The starting design is a 125-residue nanobody that sits with all three CDR loops against its target, a protein of a HicB family toxin-antitoxin system from Actinomycetes.

Target sequence: MKTYQVTVTREGNWWMVHIPEIDGLTQARRLGEAPLMAREYIAASVGADLEDVEVDLRIDAVGEVTGIAGRLKAIEEQRARAKELVDRAAAEASSLAKELAEEIPLRDVGAVLGVSYQRVHQLVHS

Starting nanobody: DVQLVESGGGLVNPGGSLRLSCAASGRTFSDNIMGWFRQAPGKEREFVVAIFPNGRTKDAVSLEGRFTISRDNAKNTVYLQINSLRPEDTAVYYCASIDGGGNILLLIRAELDYWGQGTLVTVSS

Computed backbone of the complex, before any changes:
């Protein structure tokens, strides 16, 4: 099982499929067909069974919209950072909620934290 | 079905140039991938170059950029410009096509069911 890097661009009425490792070039009429077209090209080119070929397909350009793969990666990285910050804040809130719950009723813990009673219950039991 | 007729072959001197033509009949030409092949005496038929509907090309690495494919969709014709001709370029030249959604490796591997008569290019030695 080997994964090949595949770059796709929209050119005219066709999705052009580039496979740099083997200097491969093919095309697909629909974007959803591009992975199979690439895998078929690779399998035949290297003498592998189709089921042993995987592709990591990236879209680089659609008309005048370029740098798509890089922009998508940046978006994914921003979302990952946001998730990490949310998770950290939730862990810190849970720790504080548990400490407060040892001193005051849970309803008052909610007032201190600025969250609902339901949320306090979730934080204390996490 | 598409009928393909090669022409433009002849006798040329080393270092010369020649332009081959491939006339296609049928309305599917503009969506097809078109290719040129050659078969030297005593050798297997080999892939030379292909052109996609959008004008991109894929050529055989060994040809050193001396072979240029182009297409004129209005005339249903594909051309092969051969420059700096050498005696080893002596061969019968063929064109072929496949559907644009088809597997280009049928062209690259010359795994087609039909071949025309081709056009002979002879480079004097």

Residues are numbered sequentially along each chain, not by an antibody scheme. CDR2 lies on the target's strands, with F52 and P53 flanked by the polar N54, R56 and K58. CDR3 covers the target's helical residues Y41 and A44, while D31 of CDR1 pairs with target R29. All structures here are computed, and each outcome reflects a prediction about the interface rather than a measured affinity. Each mutant is made from, and compared with, the best design so far, called the baseline.

Q: Binder L105, in CDR3, rests against Y41 and A44 on the target's helix. What does L105->W do?

A: Predicted affinity increases, and W105 joins the baseline. The tryptophan keeps both contacts, reaches target S45 and forms a hydrogen bond to the backbone of Y41. It probably helps by covering more of the helix and supplying a donor that leucine lacks.

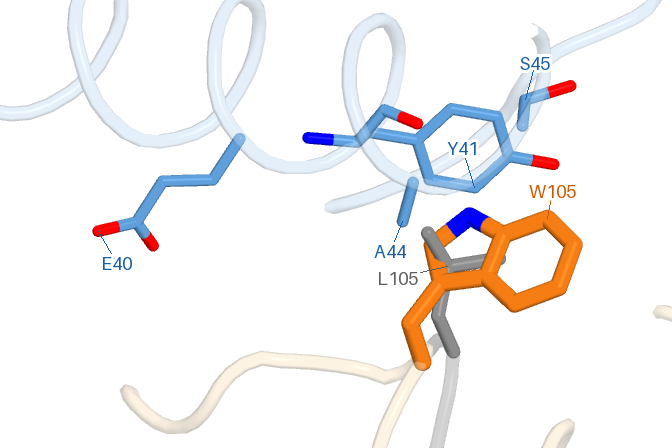
L105->W beside target E40, Y41, A44 and S45, with the old side chain in gray, the new one in orange and target residues in blue. Throughout, dashed lines are the polar contacts of just the one model drawn; only those that persist from model to model count as bonds in the text.

Q: In this baseline, K58 of CDR2 hydrogen-bonds to target Y41 and to the backbone of target D23. How does K58->H fare?

A: Predicted affinity decreases, so K58 stays. Histidine makes neither bond and only grazes Y41. Shorter and mostly uncharged, it seems unable to replace the long, positive lysine.

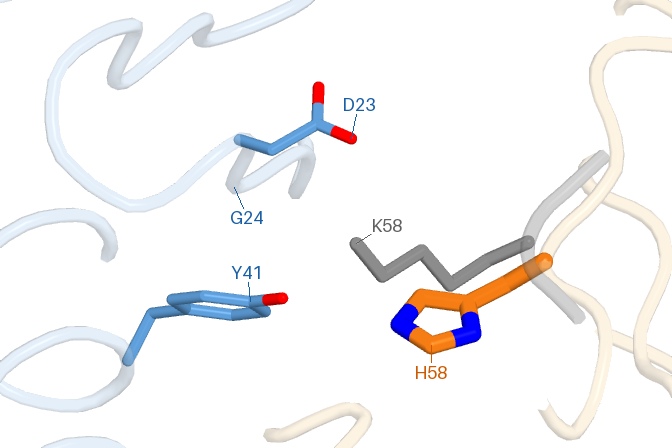
K58->H with target D23, G24 and Y41.

Q: Binder D31 touches target W14 and forms a salt bridge with target R29. What happens with the longer acid of D31->E?

A: Predicted affinity is about the same, and the baseline keeps D31. Glutamate retains the salt bridge but gives up the W14 contact, suggesting that the exact length of the acid matters little here.

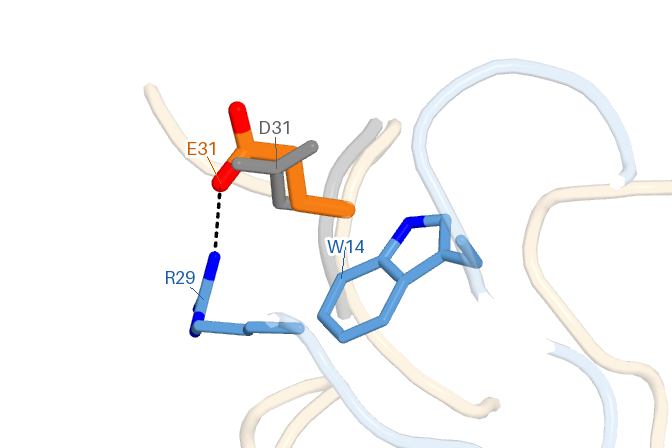
D31->E near target W14 and R29.

Q: I33, in CDR1, only brushes target Q27. What is the effect of I33->K?

A: There is a large decrease in predicted affinity, and I33 is retained. The mutant cannot be placed reliably on the target. So light a contact does not explain the loss, though a charge here may disturb the nanobody's own packing or be costly to bury.

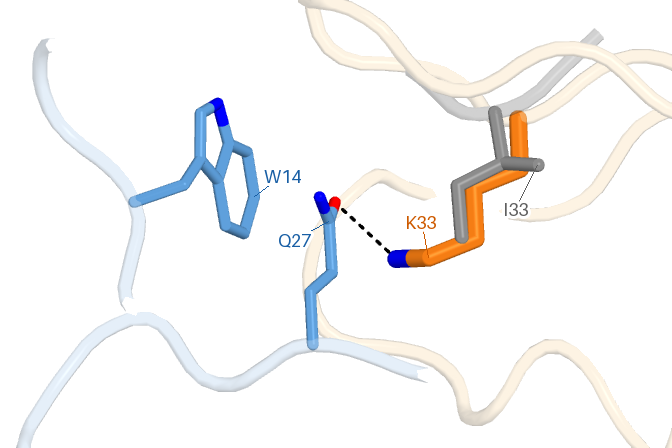
I33->K with target W14 and Q27.

Q: What about K58->R, replacing the binder lysine that bonds to target Y41 and the D23 backbone?

A: Predicted affinity hardly moves, and lysine remains in the baseline. Arginine keeps the backbone bond and trades the Y41 bond for a salt bridge with D23 and contact with target L25. Nearby, binder R56 loses its packing against target E11. Taken with the histidine mutant, this suggests that position 58 suits a long, positive side chain.

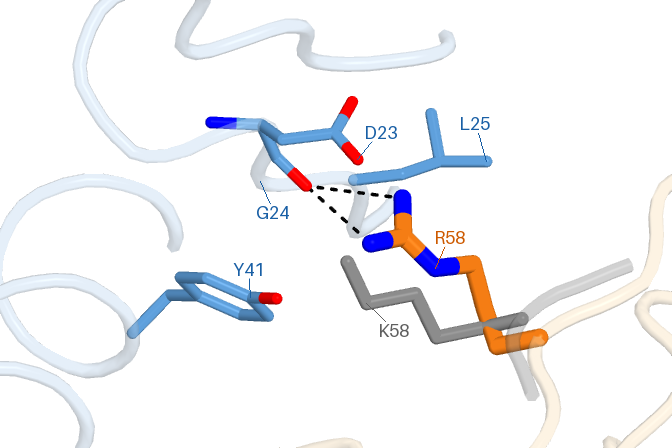
K58->R among target D23, G24, L25 and Y41.

Q: The ring of F52, in CDR2, lies across target M16, L25, T26 and Q27. What follows from F52->S?

A: Predicted affinity decreases sharply, and the mutation is dropped. No dependable binding arrangement emerges. A small, polar serine probably leaves bare the strand surface that the ring covers, including the hydrophobic M16 and L25.

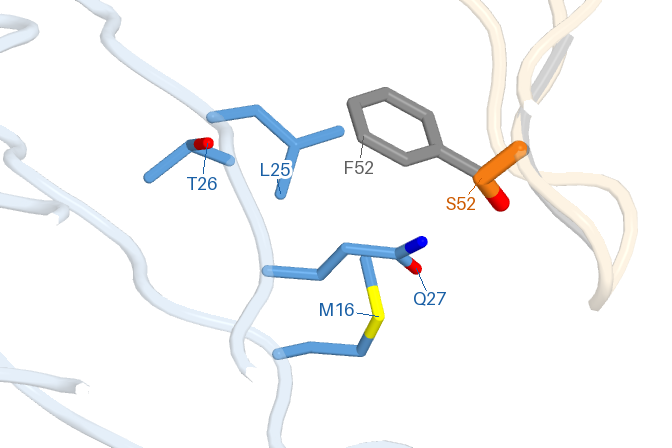
F52->S, overlaid on the baseline's pose, with target M16, L25, T26 and Q27.

Q: N54, in CDR2, hydrogen-bonds to target E11 and touches target M16. How does N54->A compare?

A: This mutation increases predicted affinity and is carried forward. Alanine sits against E11 without a hydrogen bond, and binder R56 now reaches M16. The old bond may be worth little in competition with water, while a smaller residue may let the loop settle more comfortably.

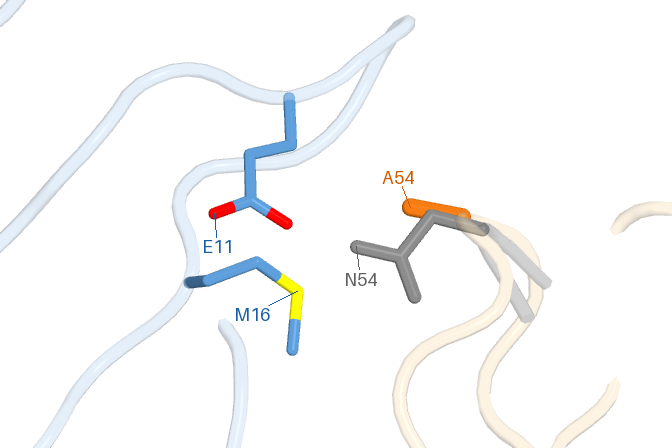
N54->A next to target E11 and M16.

Q: Binder F52 covers target M16, L25, T26 and Q27, and its neighbour P53 meets target W14 and Q27. What does F52->W/P53->Q do?

A: Predicted affinity decreases, and neither mutation is kept. W52 loses T26, and Q53 loses Q27. Binder I104 shifts from target Y41 to T26 and Q27, binder R56 leaves M16, and a salt bridge between binder D99 and target R29 disappears. The larger ring or the loss of proline's rigidity could be responsible, but the two cannot be separated.

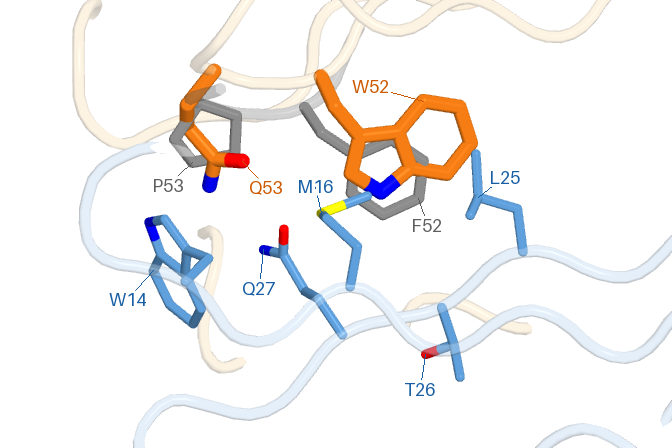
F52->W/P53->Q against target W14, M16, L25, T26 and Q27.

Q: Binder D31 now touches target W14, while W105 spans target Y41, A44 and S45 and bonds to the Y41 backbone. What comes of D31->V/W105->F?

A: The pair decreases predicted affinity, leaving the baseline unchanged. Valine scarcely reaches W14. Phenylalanine contacts target E40, Y41 and A44 but lacks the backbone bond, and binder N103 gains hydrogen bonds to target T26 and the M37 backbone. Removing an acid near target R29, altering the fit on the helix, or both may outweigh those gains.

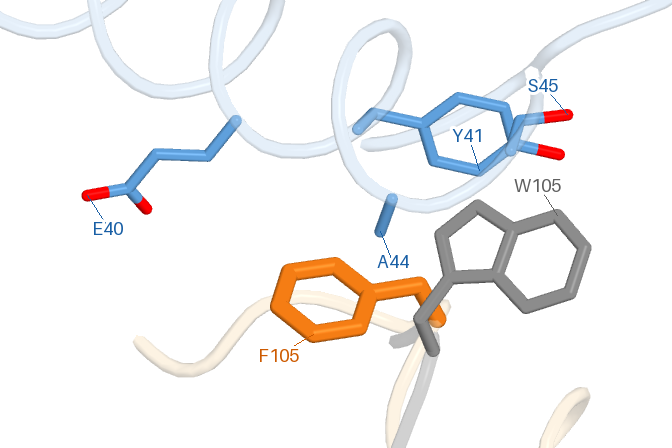
W105->F beside target E40, Y41, A44 and S45.

Q: Binder A54 sits against target E11. What does A54->L change?

A: Predicted affinity decreases, so alanine stays. Leucine touches more of the target, adding G12 and W14 to E11, so lost contact is not the explanation. Since alanine outperforms both asparagine and leucine, the position probably favors a small side chain.

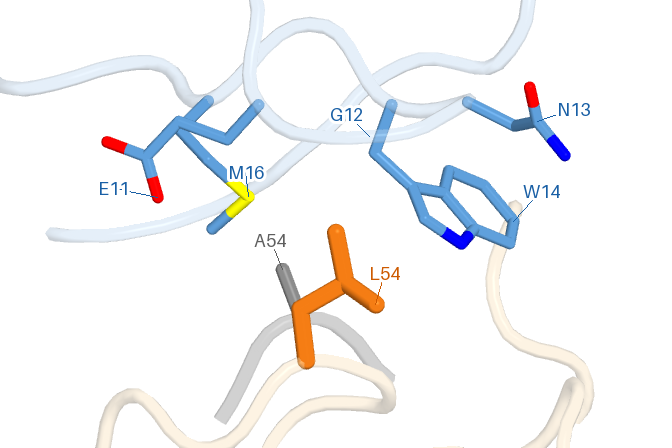
A54->L with target E11, G12, N13, W14 and M16.

Q: Binder F52 lies on target M16, L25, T26 and Q27, and I104 of CDR3 leans on target Y41. How does F52->Y/I104->V perform?

A: The result is a decrease in predicted affinity, and both mutations are set aside. Tyrosine bonds to the L25 backbone but loses T26, while valine touches T26 and Y41. Binder I108 gains contact with Y41, and W105 loses its backbone bond. The added hydroxyl or the shorter side chain at 104 may shift the fit, though neither is tested alone.

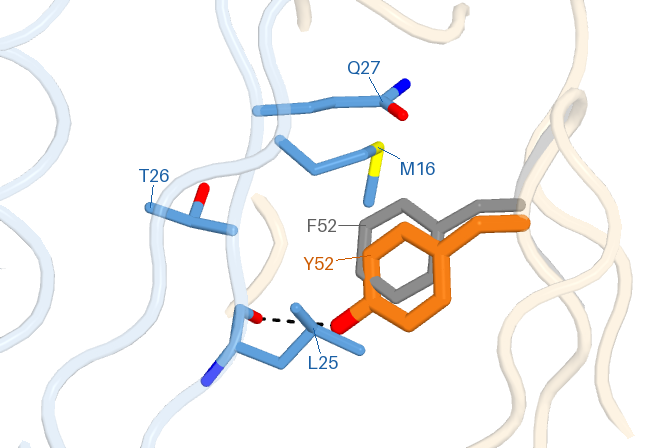
F52->Y over target M16, L25, T26 and Q27.

Q: In CDR3, the backbone of G100 hydrogen-bonds to target Q27, and G101 skims target W14, R29 and M37. What happens with G100->L/G101->A?

A: Predicted affinity decreases, and the glycines remain. L100 touches W14 but lacks the Q27 bond, and A101 makes no consistent contact. Binder A54 and N103 gain contacts, but the D99 salt bridge, the W105 hydrogen bond and the packing of R56 on target H18 are lost. One or both glycines may permit a loop shape that side chains hinder.

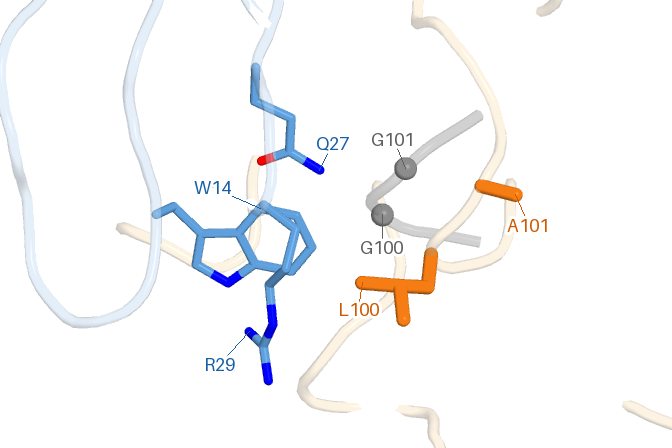
G100->L/G101->A near target W14, Q27 and R29.

Q: What if F52->K puts a lysine where the binder's ring meets target M16, L25, T26 and Q27?

A: Predicted affinity decreases greatly, and F52 stays. As with serine, the modelled complex is too uncertain to interpret. Lysine is long but has no flat face, and its charge is probably unwelcome against methionine and leucine.

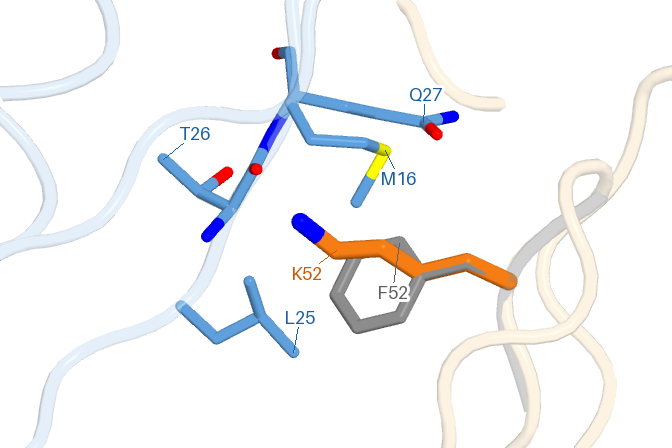
F52->K, overlaid on the baseline's pose, with target M16, L25, T26 and Q27.

Q: Binder W105 covers target Y41, A44 and S45 and bonds to the Y41 backbone, whereas its neighbour L106 has no lasting target contact. What does W105->I/L106->I do?

A: Predicted affinity increases, and both mutations enter the baseline. I105 touches just Y41 and A44, and I106 still has no regular partner. Binder N103, however, now rests on target M37 and hydrogen-bonds to its backbone and to target T26. One or both beta-branched residues may shape CDR3 favorably. The N103 bonds also appear in two rejected mutants, so they do not guarantee a gain.

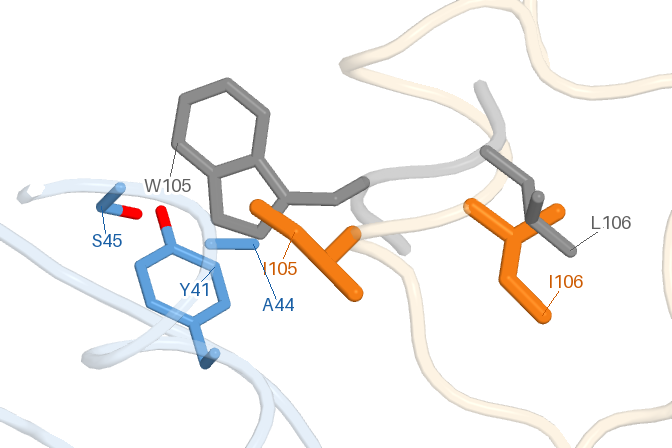
W105->I/L106->I beside target Y41, A44 and S45.

Q: R56, in CDR2, lies along target E11, H18 and L25 and forms a salt bridge with E11, while binder I105 touches target Y41 and A44. How does R56->F/I105->L fare?

A: Predicted affinity decreases steeply, and the baseline stands. F56 contacts target E11, M16 and H18 but cannot form the salt bridge. L105 keeps the same helix partners, yet binder N103 lets go of target T26 and M37. The lost charge pair and a changed CDR3 shape are both plausible causes.

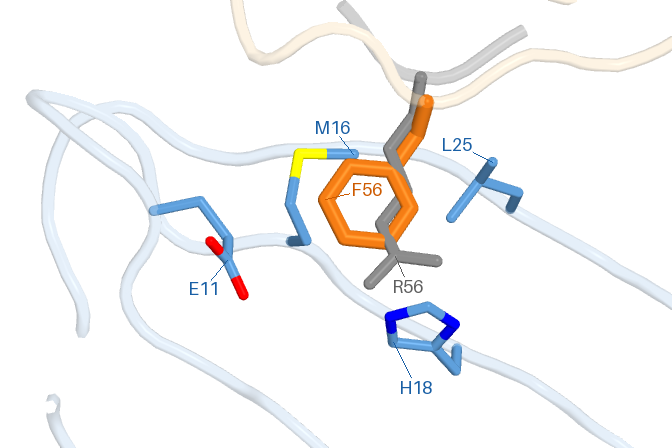
R56->F with target E11, M16, H18 and L25.

The best design overall carries N54->A/L105->I/L106->I. Its predicted affinity is far higher than that of the starting nanobody, and its interface is modelled with moderate confidence.

Final nanobody: DVQLVESGGGLVNPGGSLRLSCAASGRTFSDNIMGWFRQAPGKEREFVVAIFPAGRTKDAVSLEGRFTISRDNAKNTVYLQINSLRPEDTAVYYCASIDGGGNIIILIRAELDYWGQGTLVTVSS

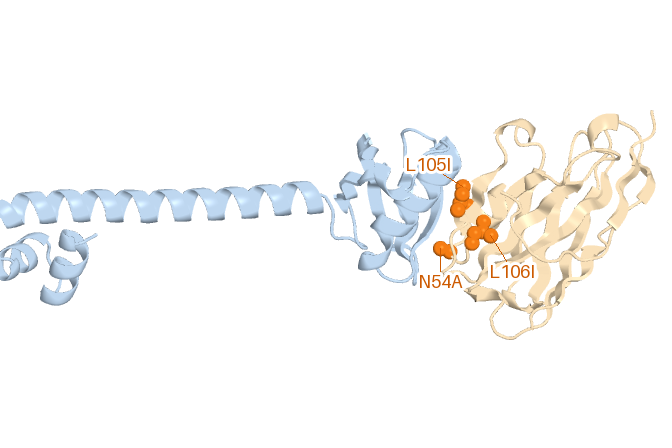
The whole final complex, with the target in pale blue, the binder in pale orange and the side chains that differ from the start as orange spheres.

Q: What does this target want from a binder?

A: On the target's strands, the predictions favor phenylalanine at binder position 52, covering target M16 and L25 through Q27, with P53 beside it and a small residue at 54. They also favor long, positive side chains facing the target's acids: lysine or arginine at 58 for D23 and, less certainly, arginine at 56 for E11.

On the helix, hydrophobic binder residues at 104, 105 and 108 gather around target Y41. Tryptophan at 105 improves on leucine, and isoleucines at 105 and 106 together do better still. Polar links complete the modelled interface, joining binder D99 to target R29, the G100 backbone to target Q27, and N103 to target T26, M37 and E40.

The predictions argue most strongly against serine or lysine at 52 and lysine at 33, and also against leucine at 54 and histidine at 58. Larger rings at 52, loss of the charge at 56 and side chains at 100 and 101 look unfavorable too, although that evidence comes only from paired mutations.